Interviewer: The target is the quinol monooxygenase YgiN from Saccharothrix, or possibly one domain of it: MSILVRVEVTVPEAQLDEFRELAEKLTTAIEDEPGTIRYRWFTGKDPSMFVLIEEFVDEDAALDHNRNCGALLEKIATVSTVTRNDVYGTLSDDIKRELESKQGKFTFAPLFD

The starting binder is a nanobody, numbered sequentially along its chain: QVQLQESGGGLVQAGGSLRLSCAASGTILSTYLTGWYRQAPGKERELVAGITSDGELTYADSVKSRFTISRDNAKNTVYLQMNSLKPEDTAVYYCAAFDASLFWTQYWGQGTQVTVSS

Here is the predicted structure of the unmutated complex.
Amino acid sequence: MSILVRVEVTVPEAQLDEFRELAEKLTTAIEDEPGTIRYRWFTGKDPSMFVLIEEFVDEDAALDHNRNCGALLEKIATVSTVTRNDVYGTLSDDIKRELESKQGKFTFAPLFD
Amino acid sequence: QVQLQESGGGLVQAGGSLRLSCAASGTILSTYLTGWYRQAPGKERELVAGITSDGELTYADSVKSRFTISRDNAKNTVYLQMNSLKPEDTAVYYCAAFDASLFWTQYWGQGTQVTVSS
């Protein structure tokens, strides 16, 4: 079962250019990740808010992306604030428990097999 | 499980100094991007100073040369030395850690008030 992730961030106006550069570097970096199916950035009416939609073949692929891009993820975190993060799919009990203990994180299991 | 505890805030006159501390339990801070954020009433929360897992330092332009972030790995504690304080530095200061390896996880302290009077 693939893992879908929705990450919502806000970005101060002064840091928008740097944020866009780092988001582009992340999008390029995942081209070397065979387990990363989708990695798309979106914007809406609020110019300070951005959404990342990620899709991974499984939980291990999601964790591998986070390790592979760790340095870039730390850098983009210096110019943005995560306001909500939703994770959809079948997660191991340990990962599910860890995420559910965090503010602003929500996990969703498949409704159908 | 992960807890961050700020201390060292208070009331200080302009030109004065304060040192904020952030002690962590349930994790090892040196494995994360850690830092200090601040939020004044009616304003967005902003990064003040950060230290990456590799030890790279980042400062907001408004605090550059006046504030110093440091990390004591033996005490699992991050500090913010704030010198030459100005009334515009008045805010609630938060300690935060970012775990890139766990689905964009952030940990936040409860915040400590810093008030700079003229």

How does it sit?

Designer: The binder's L33, L47, S53 and F98 lie against the target helix running through L73 to T78. In CDR3, F103 and W104 reach mostly hydrophobic target residues on helices and strands, while L102, T105 and Y107 meet the target's stretch from E98 to K105. All structures and outcomes here are computed, with no experiment to confirm them.

Interviewer: Each step modifies the incumbent, the best design so far. What's the likely effect of W104H?

Designer: Likely a loss in binding. This CDR3 tryptophan contacts the target's V7, L52, L73, I76 and V82. Histidine has no reliable placement, and is probably too small and polar for that pocket.

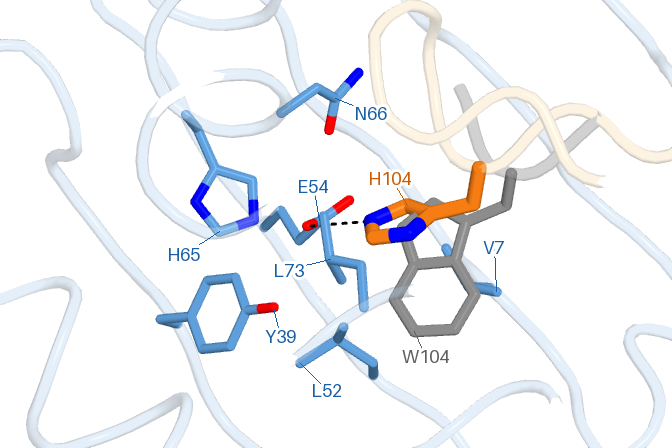
W104H, with the old side chain gray, the new one orange, and target residues including V7, L52 and L73 blue. In every panel, a dashed line is a polar contact in that particular model; the text follows the consensus of the predictions, so the two can differ.

Interviewer: Will the target be bound less tightly after Y107A?

Designer: Yes, less tightly, by prediction. The CDR3 tyrosine rests against the target's K102, and alanine presumably cannot reach that far, though the variant's position is uncertain.

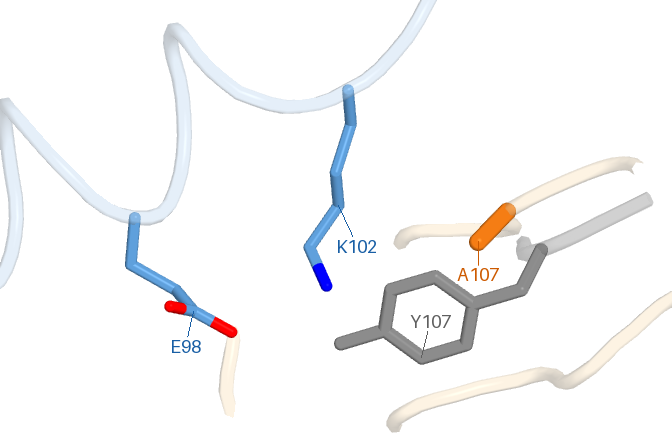
Y107A with target residues E98 and K102.

Interviewer: Judge the F98N variant: does binding drop?

Designer: Yes, it is predicted to drop. This CDR3 ring covers the target's L73, E74 and A77. Asparagine gives no dependable structure, but losing a broad nonpolar face is a plausible cause.

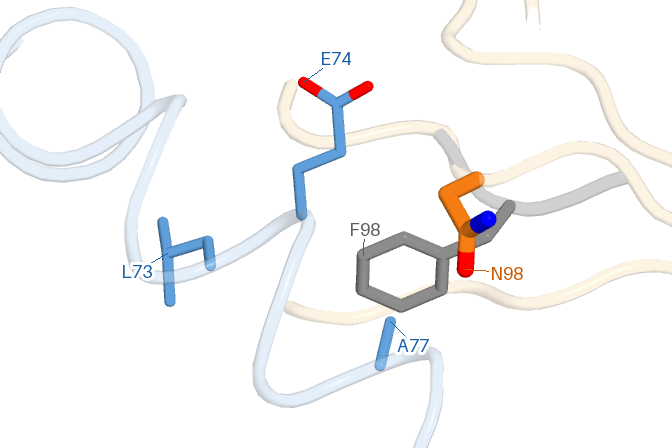
F98N with target residues L73, E74 and A77.

Interviewer: What's the likely effect of Y32S?

Designer: Likely no real change, so the incumbent stays. Either CDR1 residue only grazes the target's E74. The binder's L33 loses a backbone hydrogen bond to E74, at no apparent cost.

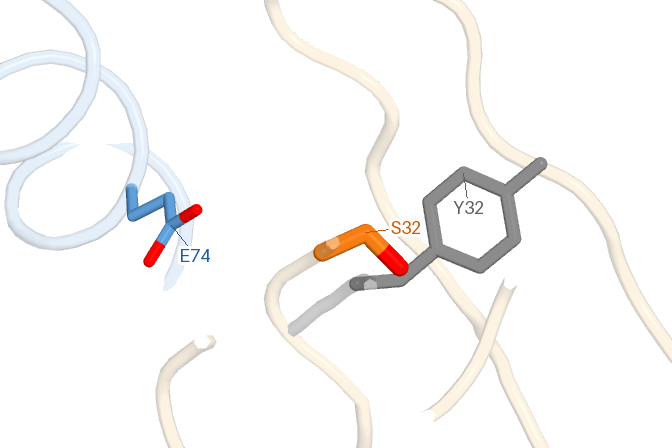
Y32S with target residue E74.

Interviewer: Will the hold be looser after F98I with S101N?

Designer: Yes, much looser in the prediction. These CDR3 changes remove the ring from the target helix and enlarge a serine that brushes the target's L63 and N66. The resulting structure is too uncertain to apportion blame.

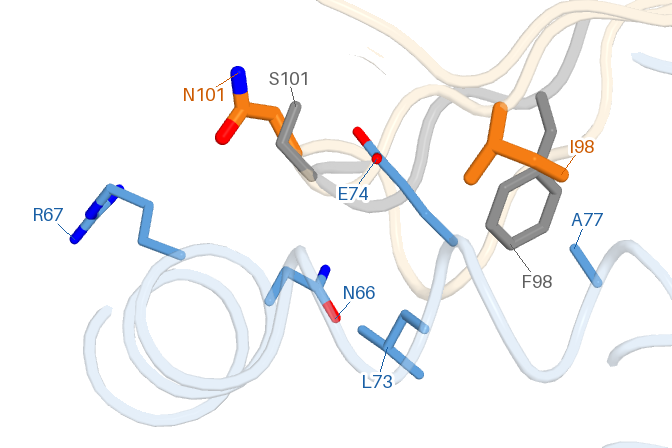
F98I and S101N with target residues including N66, L73, E74 and A77.

Interviewer: Judge T58K: does binding drop?

Designer: No, predicted binding climbs, making this the incumbent. The CDR2 threonine has no lasting contact, whereas lysine forms a salt bridge with the target's E18 and leans on its T78. The binder's A100 also meets the target's G70. The added contacts may together explain the gain.

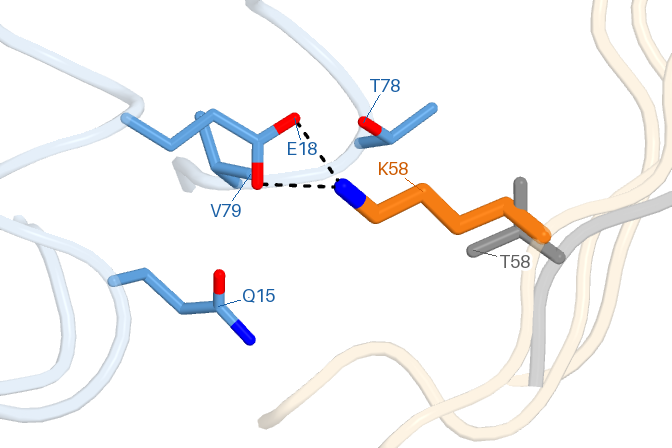
T58K with target residues including E18 and T78.

Interviewer: What's the likely effect of K58I?

Designer: Likely no real change, and lysine stays. Isoleucine loses the salt bridge and only skims the target's T78. However, the binder's E56 now pairs with the target's K75, and the binder's E44 meets the target's P12. These may compensate, so the E18 bridge looks replaceable.

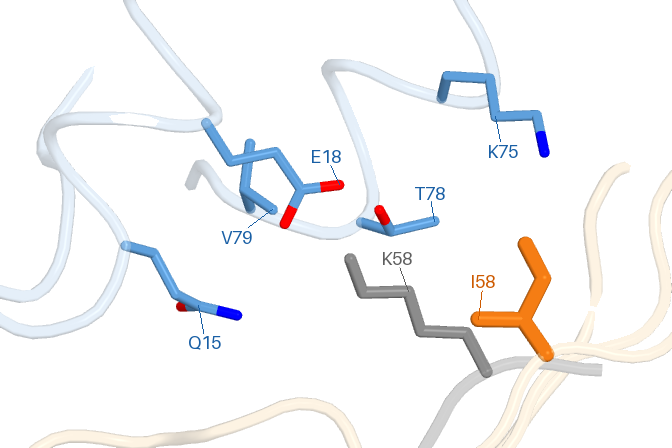
K58I with target residues including E18, K75 and T78.

Interviewer: Will the target be bound less tightly after Y32L?

Designer: No, more tightly, as modelled, and leucine joins the incumbent. Like tyrosine, it merely brushes the target's E74, so the contacts don't explain the gain.

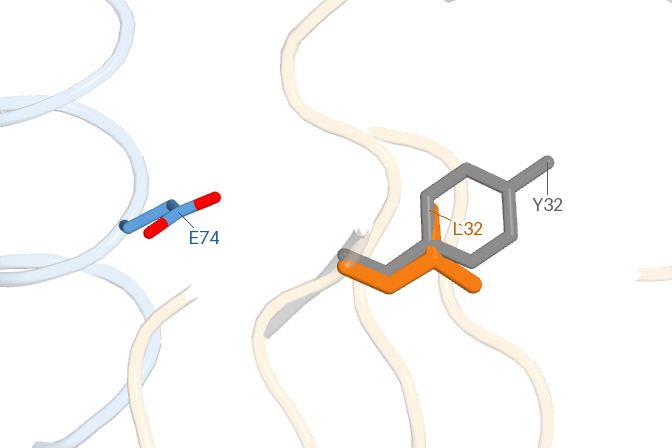
Y32L with target residue E74.

Interviewer: Judge A100S with F103L: does binding drop?

Designer: Yes, computed binding drops sharply. In CDR3, serine keeps the target's L73 but loses G70. Leucine keeps the target's V87 and L99 but gives up V5, A62, L63 and I95. An underfilled hydrophobic pocket is a reasonable suspect, though neither change is tested alone.

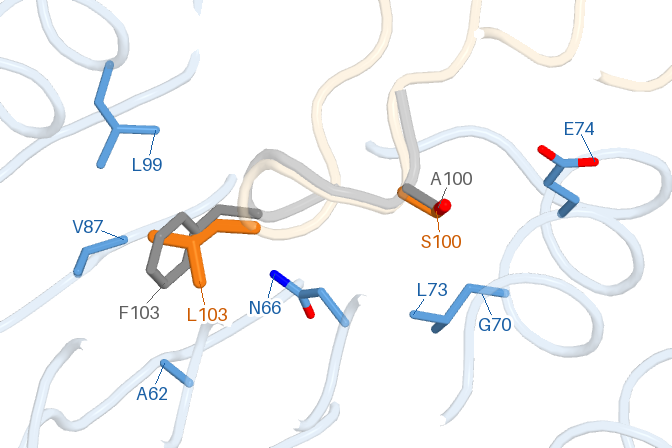
F103L and A100S with target residues including A62, G70, L73, V87 and L99.

Interviewer: What's the likely effect of L32H with W104Y?

Designer: Likely a large loss. Histidine still just grazes the target's E74. Tyrosine hydrogen-bonds to the target's E54 and H65 but lets go of its L52, I76 and V82, and neighbouring CDR3 residues shed contacts too. Polar bonds may be a poor substitute for tryptophan's bulk, though the histidine could contribute.

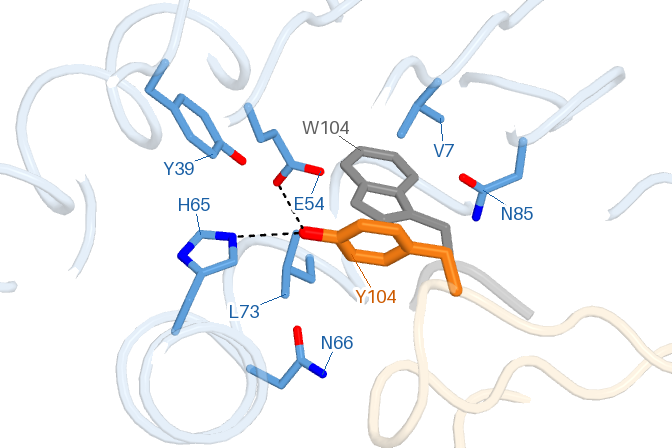
W104Y with target residues including V7, E54, H65 and L73.

Interviewer: Will binding be weaker after L33W with Y107F?

Designer: Yes, it is expected to be far weaker. In CDR1, tryptophan keeps the target's E74 and T78 but loses A77, while phenylalanine still meets the target's K102. Contacts shift elsewhere, with the binder's K58 leaving the target's T78. The bulky tryptophan may reseat the binder, but the lost hydroxyl could matter too.

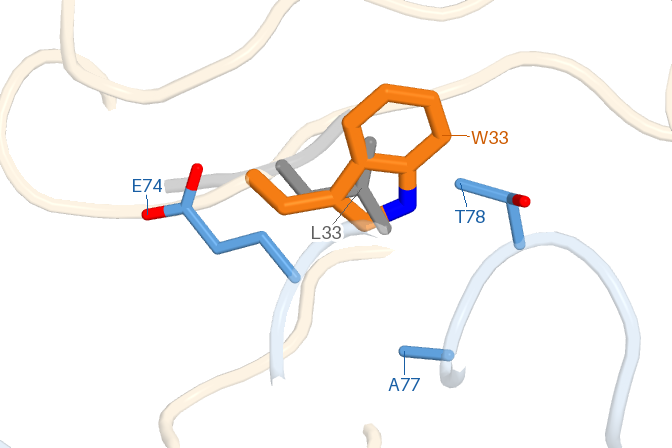
L33W with target residues E74, A77 and T78.

Interviewer: Judge T31R with T52F: does binding drop?

Designer: No, it is predicted to climb, and both enter the incumbent. In CDR2, phenylalanine spreads over the target's E74, K75 and T78, where threonine only skimmed E74. In CDR1, arginine comes within grazing distance of E74. A ring covering the carbon portions of polar side chains is the more visible gain, but the credit can't be divided.

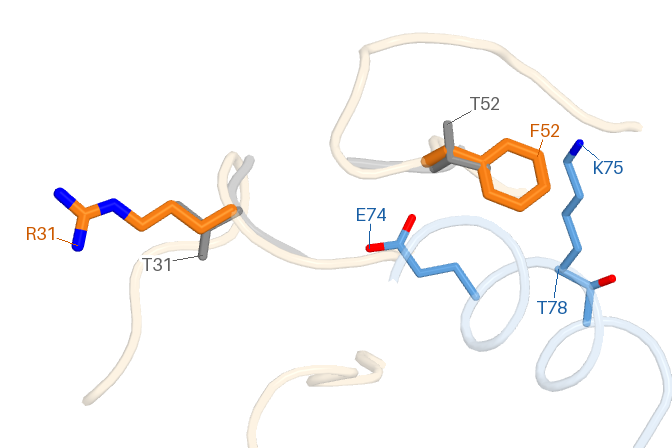
T52F and T31R with target residues E74, K75 and T78.

Interviewer: What's the likely effect of L32F with F98G?

Designer: Likely a steep loss. The new phenylalanine hardly reaches the target's E74, while glycine abandons its L73, E74 and A77, and other CDR3 contacts rearrange. Every variant lacking the binder's F98 fares worse, which suggests that ring matters.

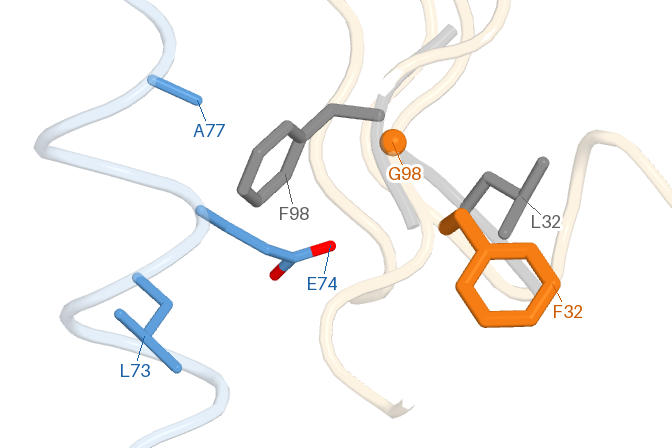
F98G and L32F with target residues L73, E74 and A77.

Interviewer: Will the target be bound less tightly after S53Q with T105D?

Designer: Yes, less tightly, in the model. In CDR2, glutamine keeps the backbone hydrogen bond to the target's E74 but loses serine's side-chain bond. Aspartate gains salt bridges with the target's K102 and K105, yet sits near its negatively charged E98. The lost bond, the repulsion or both may outweigh the bridges.

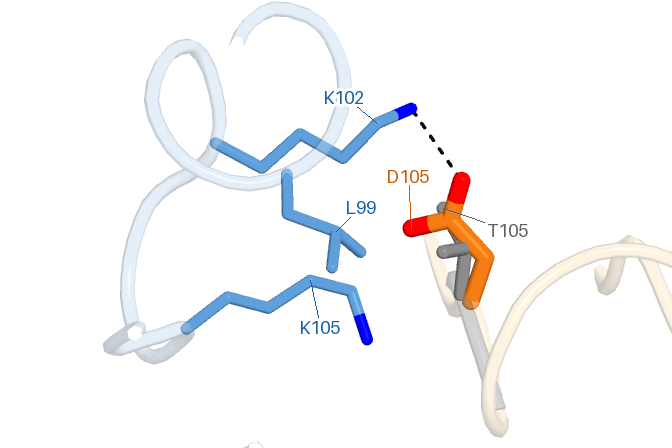
T105D with target residues L99, K102 and K105.

Interviewer: Judge D54S with L102F: does binding drop?

Designer: No, modelled binding climbs, and the incumbent takes both. The binder's position 54, in CDR2, makes no stable contact either way. Phenylalanine keeps leucine's contacts with the target's E98 and L99 and adds L63, I95 and K102, while the binder's Y107 switches to hydrogen-bonding that lysine. Fuller hydrophobic coverage probably helps, though removing a charge might too.

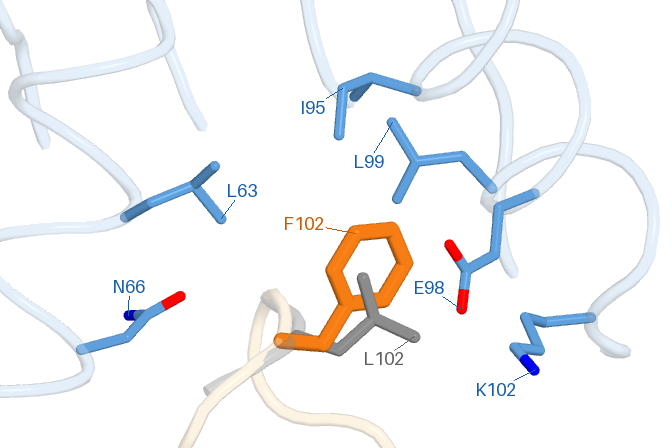
L102F with target residues including L63, I95, E98, L99 and K102.

Interviewer: What's the likely effect of F52D with T105S?

Designer: Likely a large loss, with no trustworthy structure to inspect. Aspartate replaces the ring on the target helix and could repel its E74. Serine trims a side chain that meets the target's K102 and K105. Either could contribute.

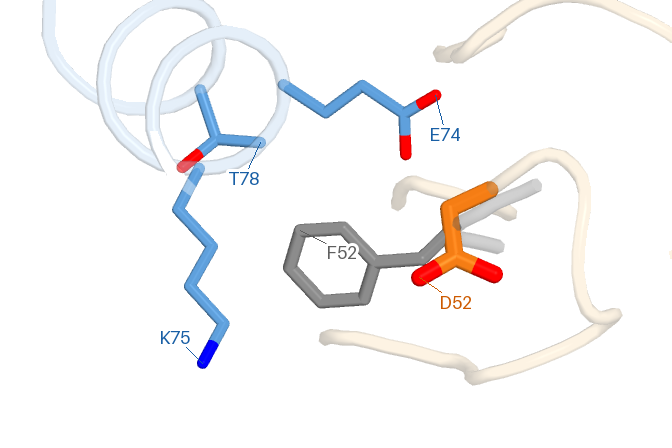
F52D with target residues E74, K75 and T78.

Interviewer: Will the hold be looser after S53Y with Y107V?

Designer: Yes, looser, by prediction. The new tyrosine retains only the backbone bond to the target's E74, and valine cannot hydrogen-bond to its K102. The binder's L33 also slips off the target's A77. Both changes remove a hydroxyl's hydrogen bond, which may explain the result.

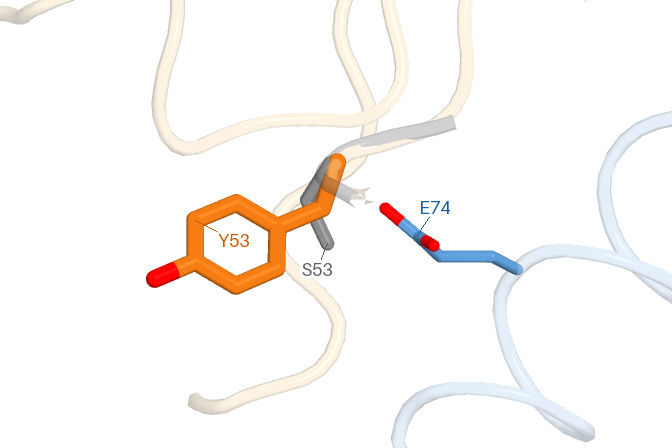
S53Y with target residue E74.

Interviewer: Judge K58T with S101D: does binding drop?

Designer: Yes, it is expected to drop. Threonine surrenders lysine's contacts with the target's E18 and T78. Aspartate gains a backbone hydrogen bond to the target's N66, but the binder's W104 loses its bond to the target's E54. This agrees with lysine's earlier advantage over threonine, though aspartate may share the blame.

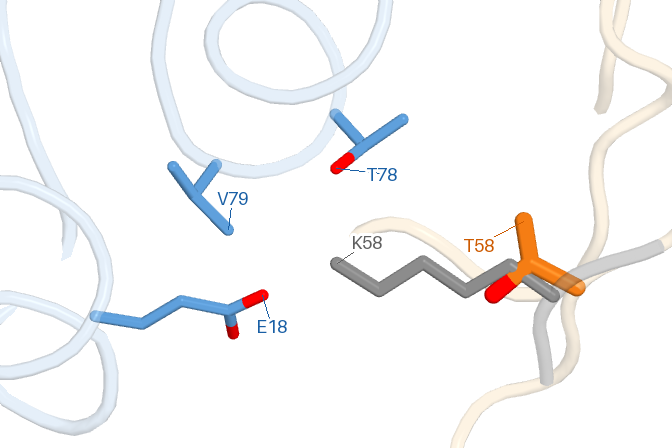
K58T with target residues E18, T78 and V79.

Interviewer: Which design comes out best overall?

Designer: The one carrying T31R, Y32L, T52F, D54S, T58K and L102F. It is predicted to bind far better than the start, with a confidently modelled interface.

Its sequence is: QVQLQESGGGLVQAGGSLRLSCAASGTILSRLLTGWYRQAPGKERELVAGIFSSGELKYADSVKSRFTISRDNAKNTVYLQMNSLKPEDTAVYYCAAFDASFFWTQYWGQGTQVTVSS

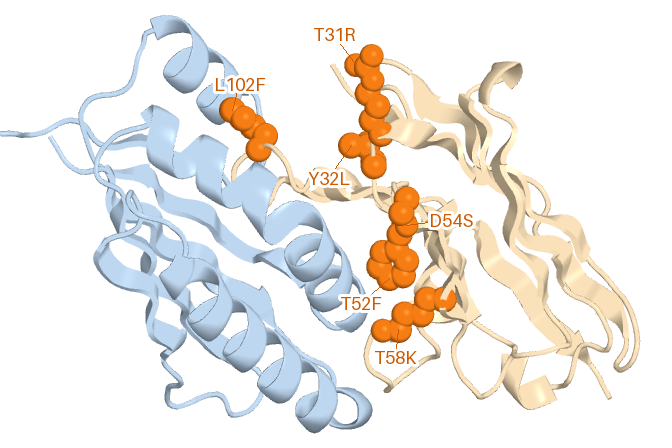
The final complex, with the target pale blue, the binder pale orange and the changed side chains as orange spheres.

Interviewer: So what does this target want from a binder?

Designer: The predictions favor large aromatic side chains in CDR3: W104 in the pocket around the target's V7, L52 and I76, and F103 and F102 around its L63 and L99. Along the target helix from L73 to T78, they favor the binder's F98, F52 and L33, with S53 hydrogen-bonding to the target's E74. At the edges, they favor the binder's Y107 by the target's K102, and K58 by its E18, although isoleucine does about as well at 58. Leucine is preferred at binder position 32 for no visible reason.

They disfavor shrinking those aromatics or making them polar. On weaker evidence from paired changes, they also disfavor bulkier residues at binder positions 33 and 53, and aspartate near the target's E74 or E98. New salt bridges and hydrogen bonds do not guarantee better predicted binding, especially when existing contacts are lost in exchange.